# Side-chain replacements in a nanobody designed against a MIP18 family-like protein

The target is a bacterial MIP18 family-like domain-containing protein.

Target sequence: MELKEKVAQALTQVIDPETSLDVMRMRLVTDLNVTDDGVVSLTFIPSSPVCPLGFQLAISIQEAIKRVEGVKDIKIDVKNFVYAEQVKMALEQNK

Starting nanobody, numbered sequentially rather than by an antibody scheme: QVQLQESGGGLVQAGGSLRLSCAASGTTISGDAVGWYRQAPGKEREFVATIFPGGSTIYADSVKGRFTISRDNAKNTVYLQMNSLKPEDTAVYYCAVVRVLDPRRARTETYWGQGTQVTVSS

Backbone model:
Amino acid sequence: MELKEKVAQALTQVIDPETSLDVMRMRLVTDLNVTDDGVVSLTFIPSSPVCPLGFQLAISIQEAIKRVEGVKDIKIDVKNFVYAEQVKMALEQNK
Amino acid sequence: QVQLQESGGGLVQAGGSLRLSCAASGTTISGDAVGWYRQAPGKEREFVATIFPGGSTIYADSVKGRFTISRDNAKNTVYLQMNSLKPEDTAVYYCAVVRVLDPRRARTETYWGQGTQVTVSS
């Protein structure tokens, strides 16, 4: 299984507790890309700009990707979220 | 004018406790997300904890189980209870208020306090 497929599979394990659907089915993750040298990039867009679980879900997304063998770096952009800047700081700190 | 005043910092021995306060004046902050951040000399500012308007909280991994953020809306104040302090917790601690101005455009404004020094000796 290629690294991108492993990352996508890991992201299906990140569940939104309000819907019981994973973040990939809910289309909260866009522009997923994995380079040959293991750099994962994606854009997280929560279901609304004021999503009460948006911060937690973004952290869960990064944690899921970190557990995938072969990942060397993670770049998560956060869009259309009132706490995007705060979340991006927390994600960078916990890489 | 919104003003944030941190207090409760100081010198404490490792294993000790401090409670930081962030008191807001000029506006009510009960509807805002409020966070604590810290910056040690020669390091970038880092996230510590945030409390959201609904009462949910998020912590940095390095402080989970030792620090507790809380809010007292009647006093217009947010607290950071810091237990089991380590020398690595030594930093200037800042509070920040994130106010949503337009939820549909995800537009916000952030207000920062002046910081309070926490020094943890071994």

Nothing here was measured: every structure and every effect on binding is a computed prediction.

## Round 1: Ile58→Tyr

The binder's Ile58, in CDR2, lay against Phe55 and Gln56 on a target helix. With Ile58→Tyr in place, predicted binding was about the same, and the starting design remained the baseline.

Tyrosine kept the target's Phe55 and traded Gln56 for Ile59. Elsewhere, the binder's Glu46 and Asp61 gained hydrogen bonds to the target's Gln93 and Asn94, with no clear net benefit.

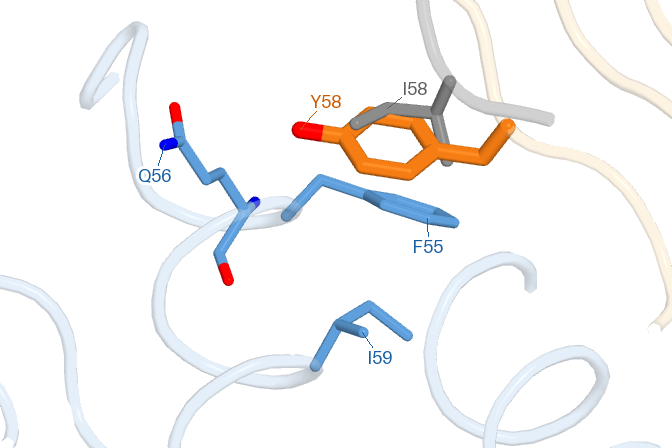
Ile58→Tyr beside Phe55, Gln56 and Ile59, with the old side chain in gray, the new one in orange and target residues in blue. Dashes in these pictures mark polar contacts in a single prediction; some don't hold up in repeat predictions, and the text doesn't count them.

## Round 2: Phe52→Trp

Phe52, also in the binder's CDR2, touched the aromatic rings of the target's Phe55 and Tyr83. If it became tryptophan, the model suggested, binding would be severely compromised.

The variant could not be placed reliably on the target and was dropped. Tryptophan's double ring may be too large for the space beside those residues.

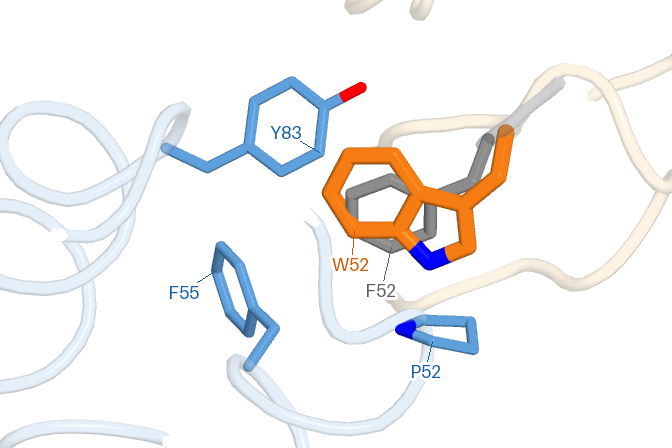
Phe52→Trp in the binder, with the target's Pro52, Phe55 and Tyr83.

## Round 3: Ala33→Phe

The methyl group of Ala33, in the binder's CDR1, met the target's Tyr83. Introducing phenylalanine sharply decreased predicted affinity, so alanine stayed.

No dependable model of the complex emerged. A rigid ring probably demanded more room than was available next to the binder's own Phe52.

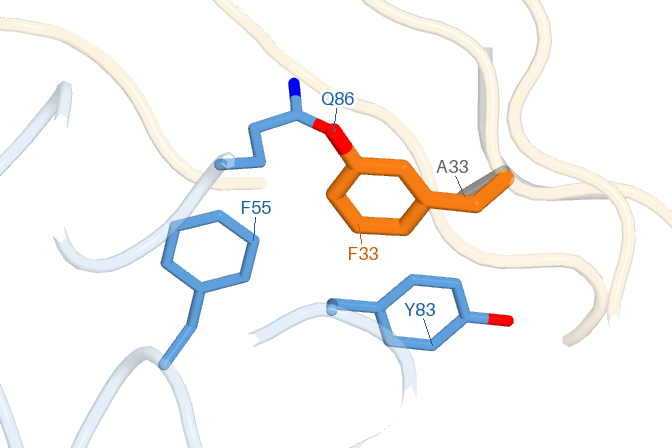
Ala33→Phe with the target's Phe55, Tyr83 and Gln86.

## Round 4: Phe52→Tyr

This replacement added a hydroxyl to the binder ring that contacted the target's Phe55 and Tyr83. With Phe52→Tyr in place, the binder was predicted to bind worse, and the baseline held.

Both contacts survived, and the binder's Asp61 gained a backbone hydrogen bond with the target's Asn94, so the contacts do not explain the decline. Like tryptophan, tyrosine may have brought unwelcome size and polarity to a hydrophobic spot.

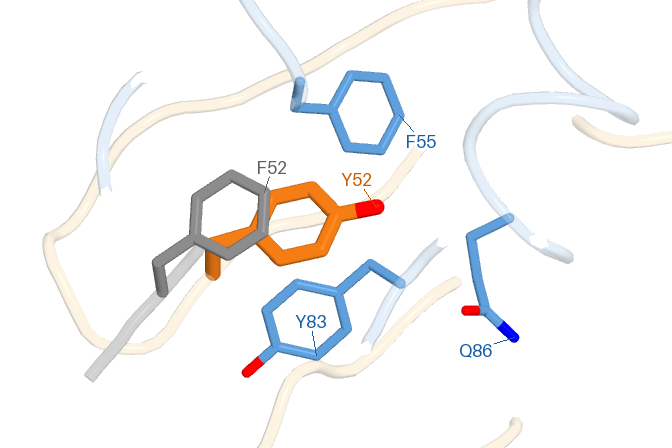
Phe52→Tyr with the target's Phe55, Tyr83 and Gln86.

## Round 5: Ala106→Gly

Ala106, in the binder's CDR3, nestled against the target loop at Asn80, Phe81 and Val82. Were it trimmed to glycine, binding would be expected to suffer, and the replacement was not kept.

Glycine only grazed the target's Val82. Losing the methyl group likely cost useful packing, and may also have made CDR3 more flexible.

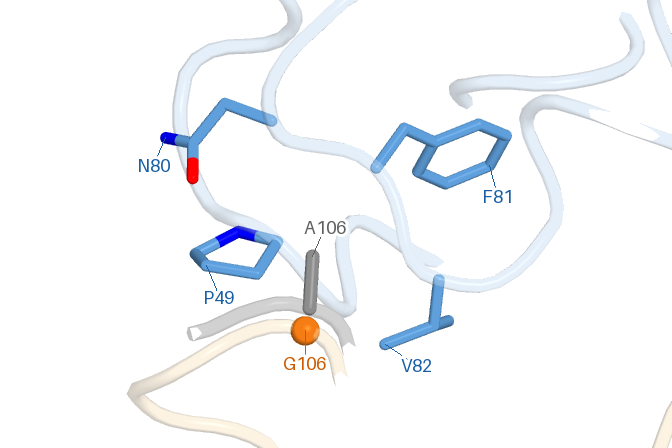
Ala106→Gly with the target's Pro49, Asn80, Phe81 and Val82.

## Round 6: Arg104→Lys

The binder's Arg104, in CDR3, only brushed the target's Pro49 and Asn80. Introducing lysine left predicted affinity essentially unchanged, and the baseline retained arginine.

Lysine made the same faint contacts. At the rim of the interface, one long, positively charged side chain seemed to serve as well as another.

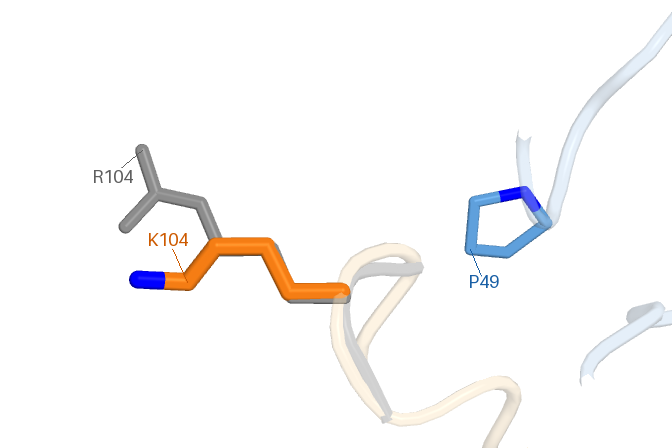
Arg104→Lys near the target's Pro49.

## Round 7: Val100→Tyr

Val100, in the binder's CDR3, made a hydrophobic contact with the target's Val82. With tyrosine there, modelled binding was far worse, so valine stayed.

The binder's position on the target became uncertain. A compact valine may have fitted against this loop in a way that a long ring with a polar tip could not.

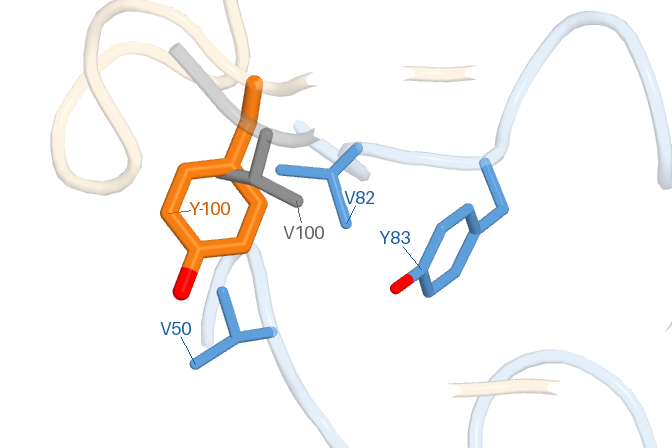
Val100→Tyr with the target's Val50, Val82 and Tyr83.

## Round 8: Thr110→Pro

Thr110, late in the binder's CDR3, was in slight contact with the target's Gln86. If proline took its place, binding would be expected to weaken greatly, and the variant was set aside.

It yielded no trustworthy binding arrangement, which the loss of such a faint contact hardly explains. Proline restricts the backbone and lacks an amide hydrogen, so it may have distorted the base of CDR3.

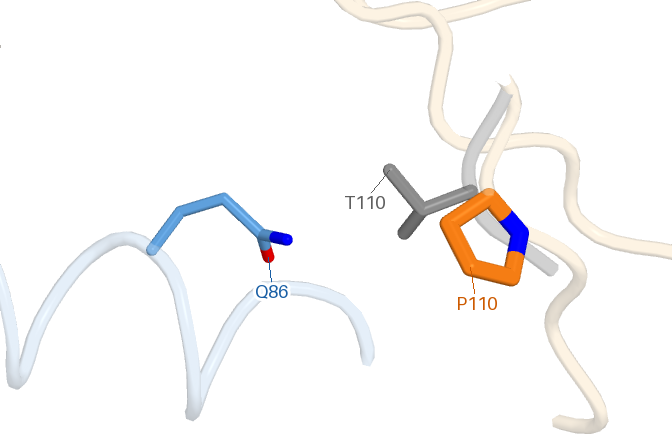
Thr110→Pro near the target's Gln86, with the variant overlaid on the baseline's pose.

## Round 9: Pro103→Phe

Pro103, in the middle of the binder's CDR3, skimmed the target's Pro49, Val50 and Val82. Introducing phenylalanine lowered computed affinity by a wide margin, leaving the baseline as it was.

The ring did settle against the target's Val50, but that contact did not rescue the design. Proline may matter more for shaping CDR3 than for what it touches.

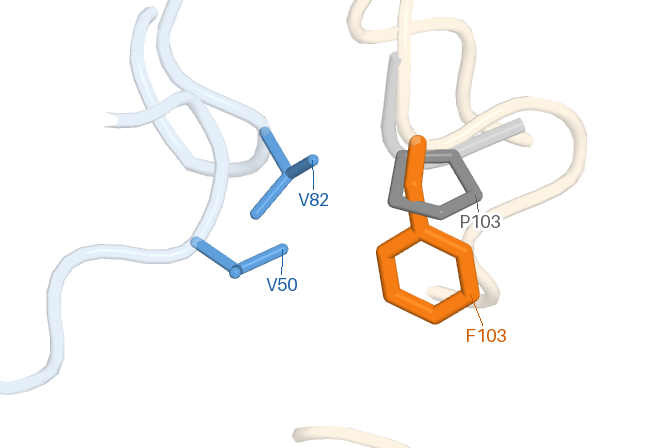
Pro103→Phe with the target's Val50 and Val82.

## Round 10: Val100→Phe

The binder's Val100, the partner of the target's Val82, was next exchanged for a ring without a hydroxyl. With Val100→Phe in place, the binder was predicted to bind far worse, and valine was retained.

Once more, no convincing complex was found. Since phenylalanine and tyrosine fared alike, bulk or shape seemed a likelier cause than polarity.

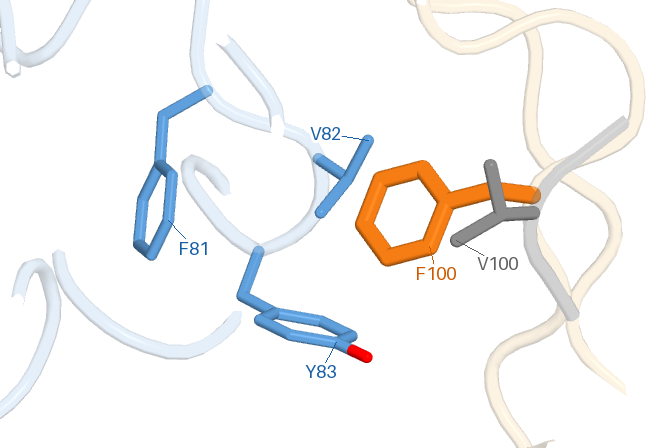
Val100→Phe with the target's Phe81, Val82 and Tyr83, the variant overlaid on the baseline's pose.

## Round 11: Thr108→Val

Thr108, in the binder's CDR3, rested against the target's Val82. If valine were substituted, predicted binding would be more or less untouched, so the baseline did not change.

Valine has nearly the same branched shape and preserved the contact. Threonine's hydroxyl was apparently contributing little.

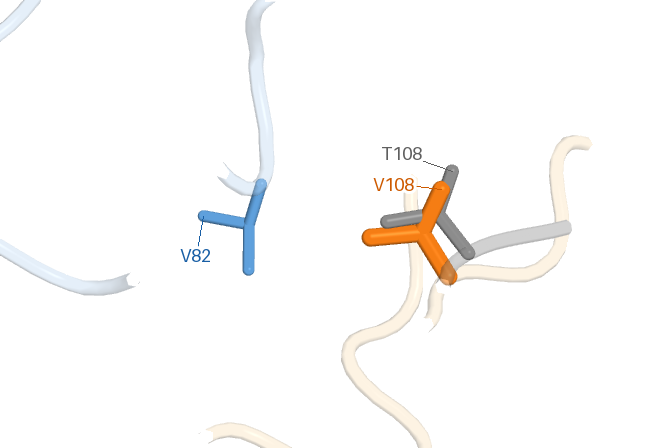
Thr108→Val beside the target's Val82.

## Round 12: Phe52→Leu

Here the binder's Phe52, against the target's Phe55 and Tyr83, gave way to a smaller, nonaromatic side chain. Introducing leucine increased predicted affinity, and this design became the baseline.

Leucine kept both contacts, and the binder's Thr50 now reached the target's Phe55. The binder's Glu46 gained a hydrogen bond to the target's Gln93 as Phe47 lost one, while Asp61 gained a backbone hydrogen bond with the target's Asn94. The binder's Ile58 let go of the target's Gln56. Taken with the tryptophan and tyrosine results, this suggested that less bulk at position 52 let the surfaces fit together better.

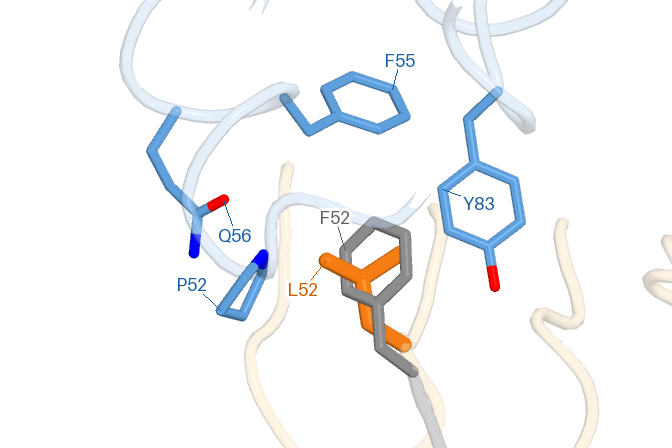
Phe52→Leu in the binder, with the target's Pro52, Phe55, Gln56 and Tyr83.

## Round 13: Thr108→Ser

The binder's Thr108, still against the target's Val82, lost its methyl group in this replacement. With serine in place, modelled binding was better, and Ser108 joined Leu52 in the baseline.

Serine maintained the contact and formed a hydrogen bond to the backbone of Val82. The binder's Thr110 also gained a hydrogen bond to the target's Gln86, although Ala106 lost touch with Val82. Without the branch shared by threonine and valine, the hydroxyl was probably freer to turn toward the target's backbone.

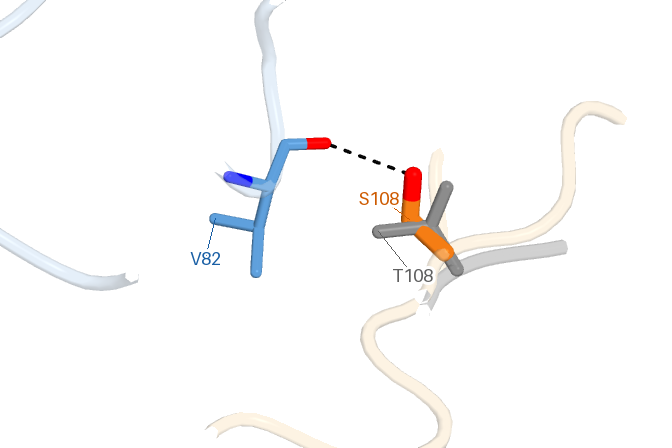
Thr108→Ser beside the target's Val82.

## Round 14: Val100→Trp

In this baseline, the binder's Val100 touched both Val82 and Tyr83 of the target. Were it replaced by tryptophan, binding would be expected to fall steeply, and the replacement was not adopted.

The binder shifted on the target, with tryptophan contacting Tyr83 but no longer Val82. Every aromatic tried here had now fared much worse than valine, pointing to a tight limit on space.

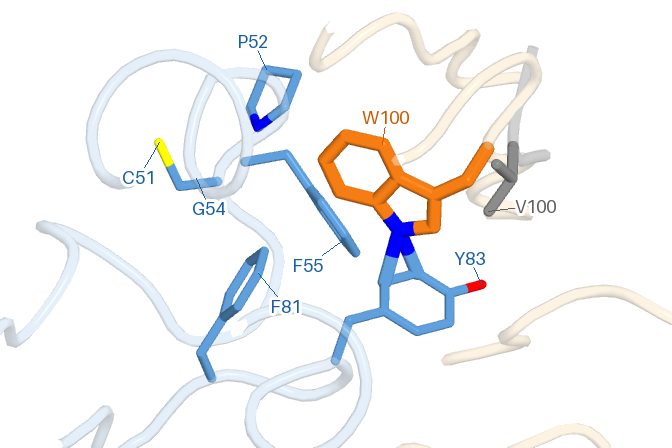
Val100→Trp with target residues including Phe55, Phe81 and Tyr83, the baseline binder overlaid on the variant's pose.

## Round 15: Thr50→Ala

Thr50, in the binder's CDR2, had been in contact with the target's Phe55 since round 12. Introducing alanine greatly reduced predicted affinity, so threonine stayed.

The model could not settle on a placement for the variant. Shortening this side chain may have left a gap beside Phe55 or removed support for neighbouring binder residues.

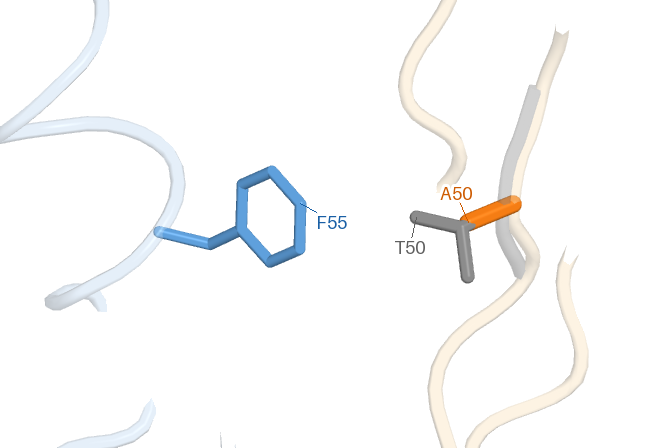
Thr50→Ala near the target's Phe55, with the variant overlaid on the baseline's pose.

## Round 16: Ala33→Leu

The binder's Ala33 still touched the target's Tyr83. With Ala33→Leu in place, the binder was predicted to bind better, and the baseline took on Leu33 alongside Leu52 and Ser108.

Leu33 spanned the target's Phe55 and Tyr83, while the binder's Leu52 gave up Tyr83. The binder's Phe47 and Ile58 picked up the target's Gln93 and Ile59, respectively, and its Tyr59 gained a backbone hydrogen bond with the target's Asn94. Ser108 kept its hydrogen bond to the target's Val82 but lost its packing there.

Leucine probably filled space that alanine left empty, without the rigid bulk of phenylalanine. However, phenylalanine had been tried next to Phe52, so the smaller Leu52 may also have made room.

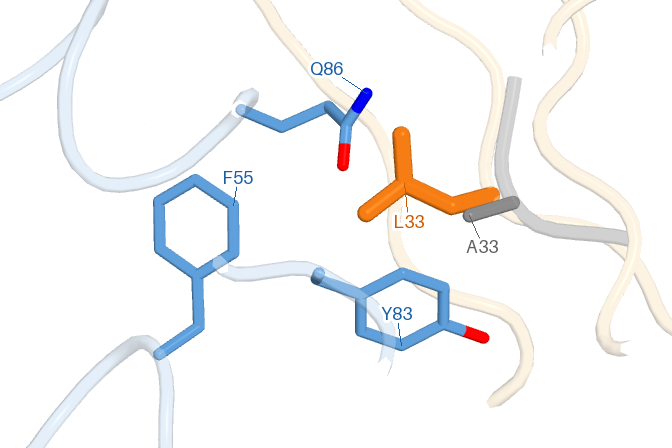
Ala33→Leu with the target's Phe55, Tyr83 and Gln86.

## Round 17: Ser108→Tyr

The binder's Ser108 was hydrogen-bonded to the backbone of the target's Val82. If it became tyrosine, modelled binding would be badly compromised, and serine was kept.

No reliable complex was obtained. Tyrosine carries its hydroxyl much farther out, so it probably could not make the same bond, and its ring may have crowded a site that accepted serine, threonine and valine.

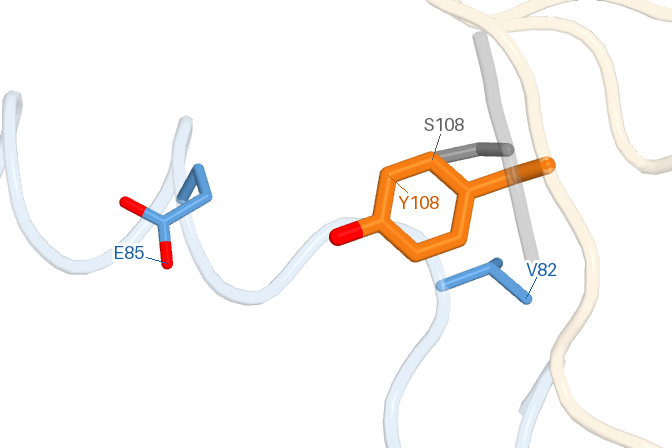
Ser108→Tyr with the target's Val82 and Glu85.

## Round 18: Pro103→Met

The binder's Pro103 still made only light contact with the target's Pro49, Val50 and Val82. Introducing methionine decreased predicted affinity, and the baseline kept proline.

Like phenylalanine, methionine leaned on the target's Val50. Its penalty was milder, though on a different baseline. Both results fit the idea that proline's hold on the loop was worth more than extra hydrophobic contact.

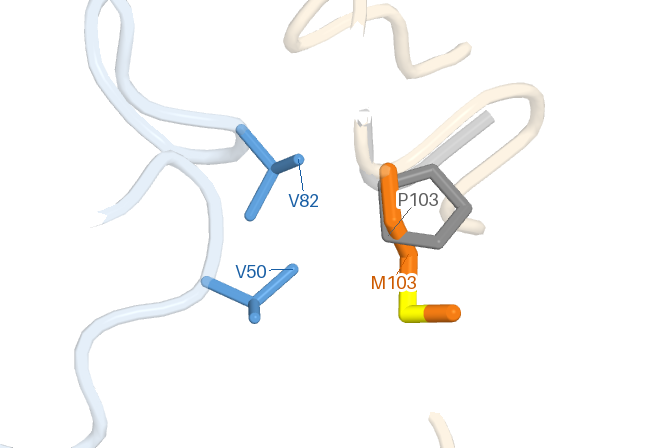
Pro103→Met with the target's Val50 and Val82.

## The best design

The best design came from round 16 and carried Ala33→Leu + Phe52→Leu + Thr108→Ser. It was predicted to bind far better than the starting nanobody, with a confidently modelled interface.

Final sequence: QVQLQESGGGLVQAGGSLRLSCAASGTTISGDLVGWYRQAPGKEREFVATILPGGSTIYADSVKGRFTISRDNAKNTVYLQMNSLKPEDTAVYYCAVVRVLDPRRARSETYWGQGTQVTVSS

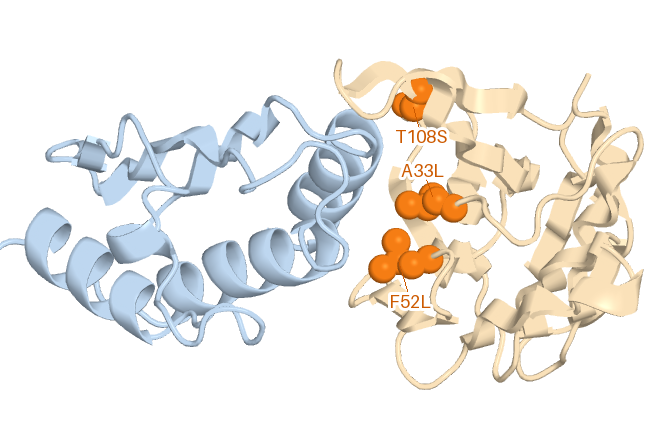
The whole final complex, with the target in pale blue, the binder in pale orange and the side chains that differ from the start as orange spheres.

## What this target wants from a binder

Around the target's Phe55 and Tyr83, the predictions favored medium-sized, aliphatic side chains: leucine at binder positions 33 and 52, supported by Thr50. Ile58 completed the patch, and tyrosine did about as well there.

Along the target loop from Asn80 to Tyr83, they favored compact CDR3 residues: valine at 100, alanine at 106 and serine at 108, where a small hydroxyl-bearing side chain could reach the backbone of Val82. Proline was preferred at 103, while 104 accepted arginine or lysine.

The rest of the modelled interface lay mainly on the target helix from Gln86 to Asn94, met by the binder's Tyr37, Glu46, Phe47, Tyr59, Asp61, Val98 and Thr110. Asp61 also formed a salt bridge with the target's Lys66, despite sitting near the like-charged Glu63. Of this group, only Thr110 was varied.

The predictions argued against aromatic rings at binder positions 33, 52, 100, 103 and 108, against shrinking Thr50 or Ala106, and against removing proline at 103 or adding it at 110. Overall, they favored side chains sized closely to the available space.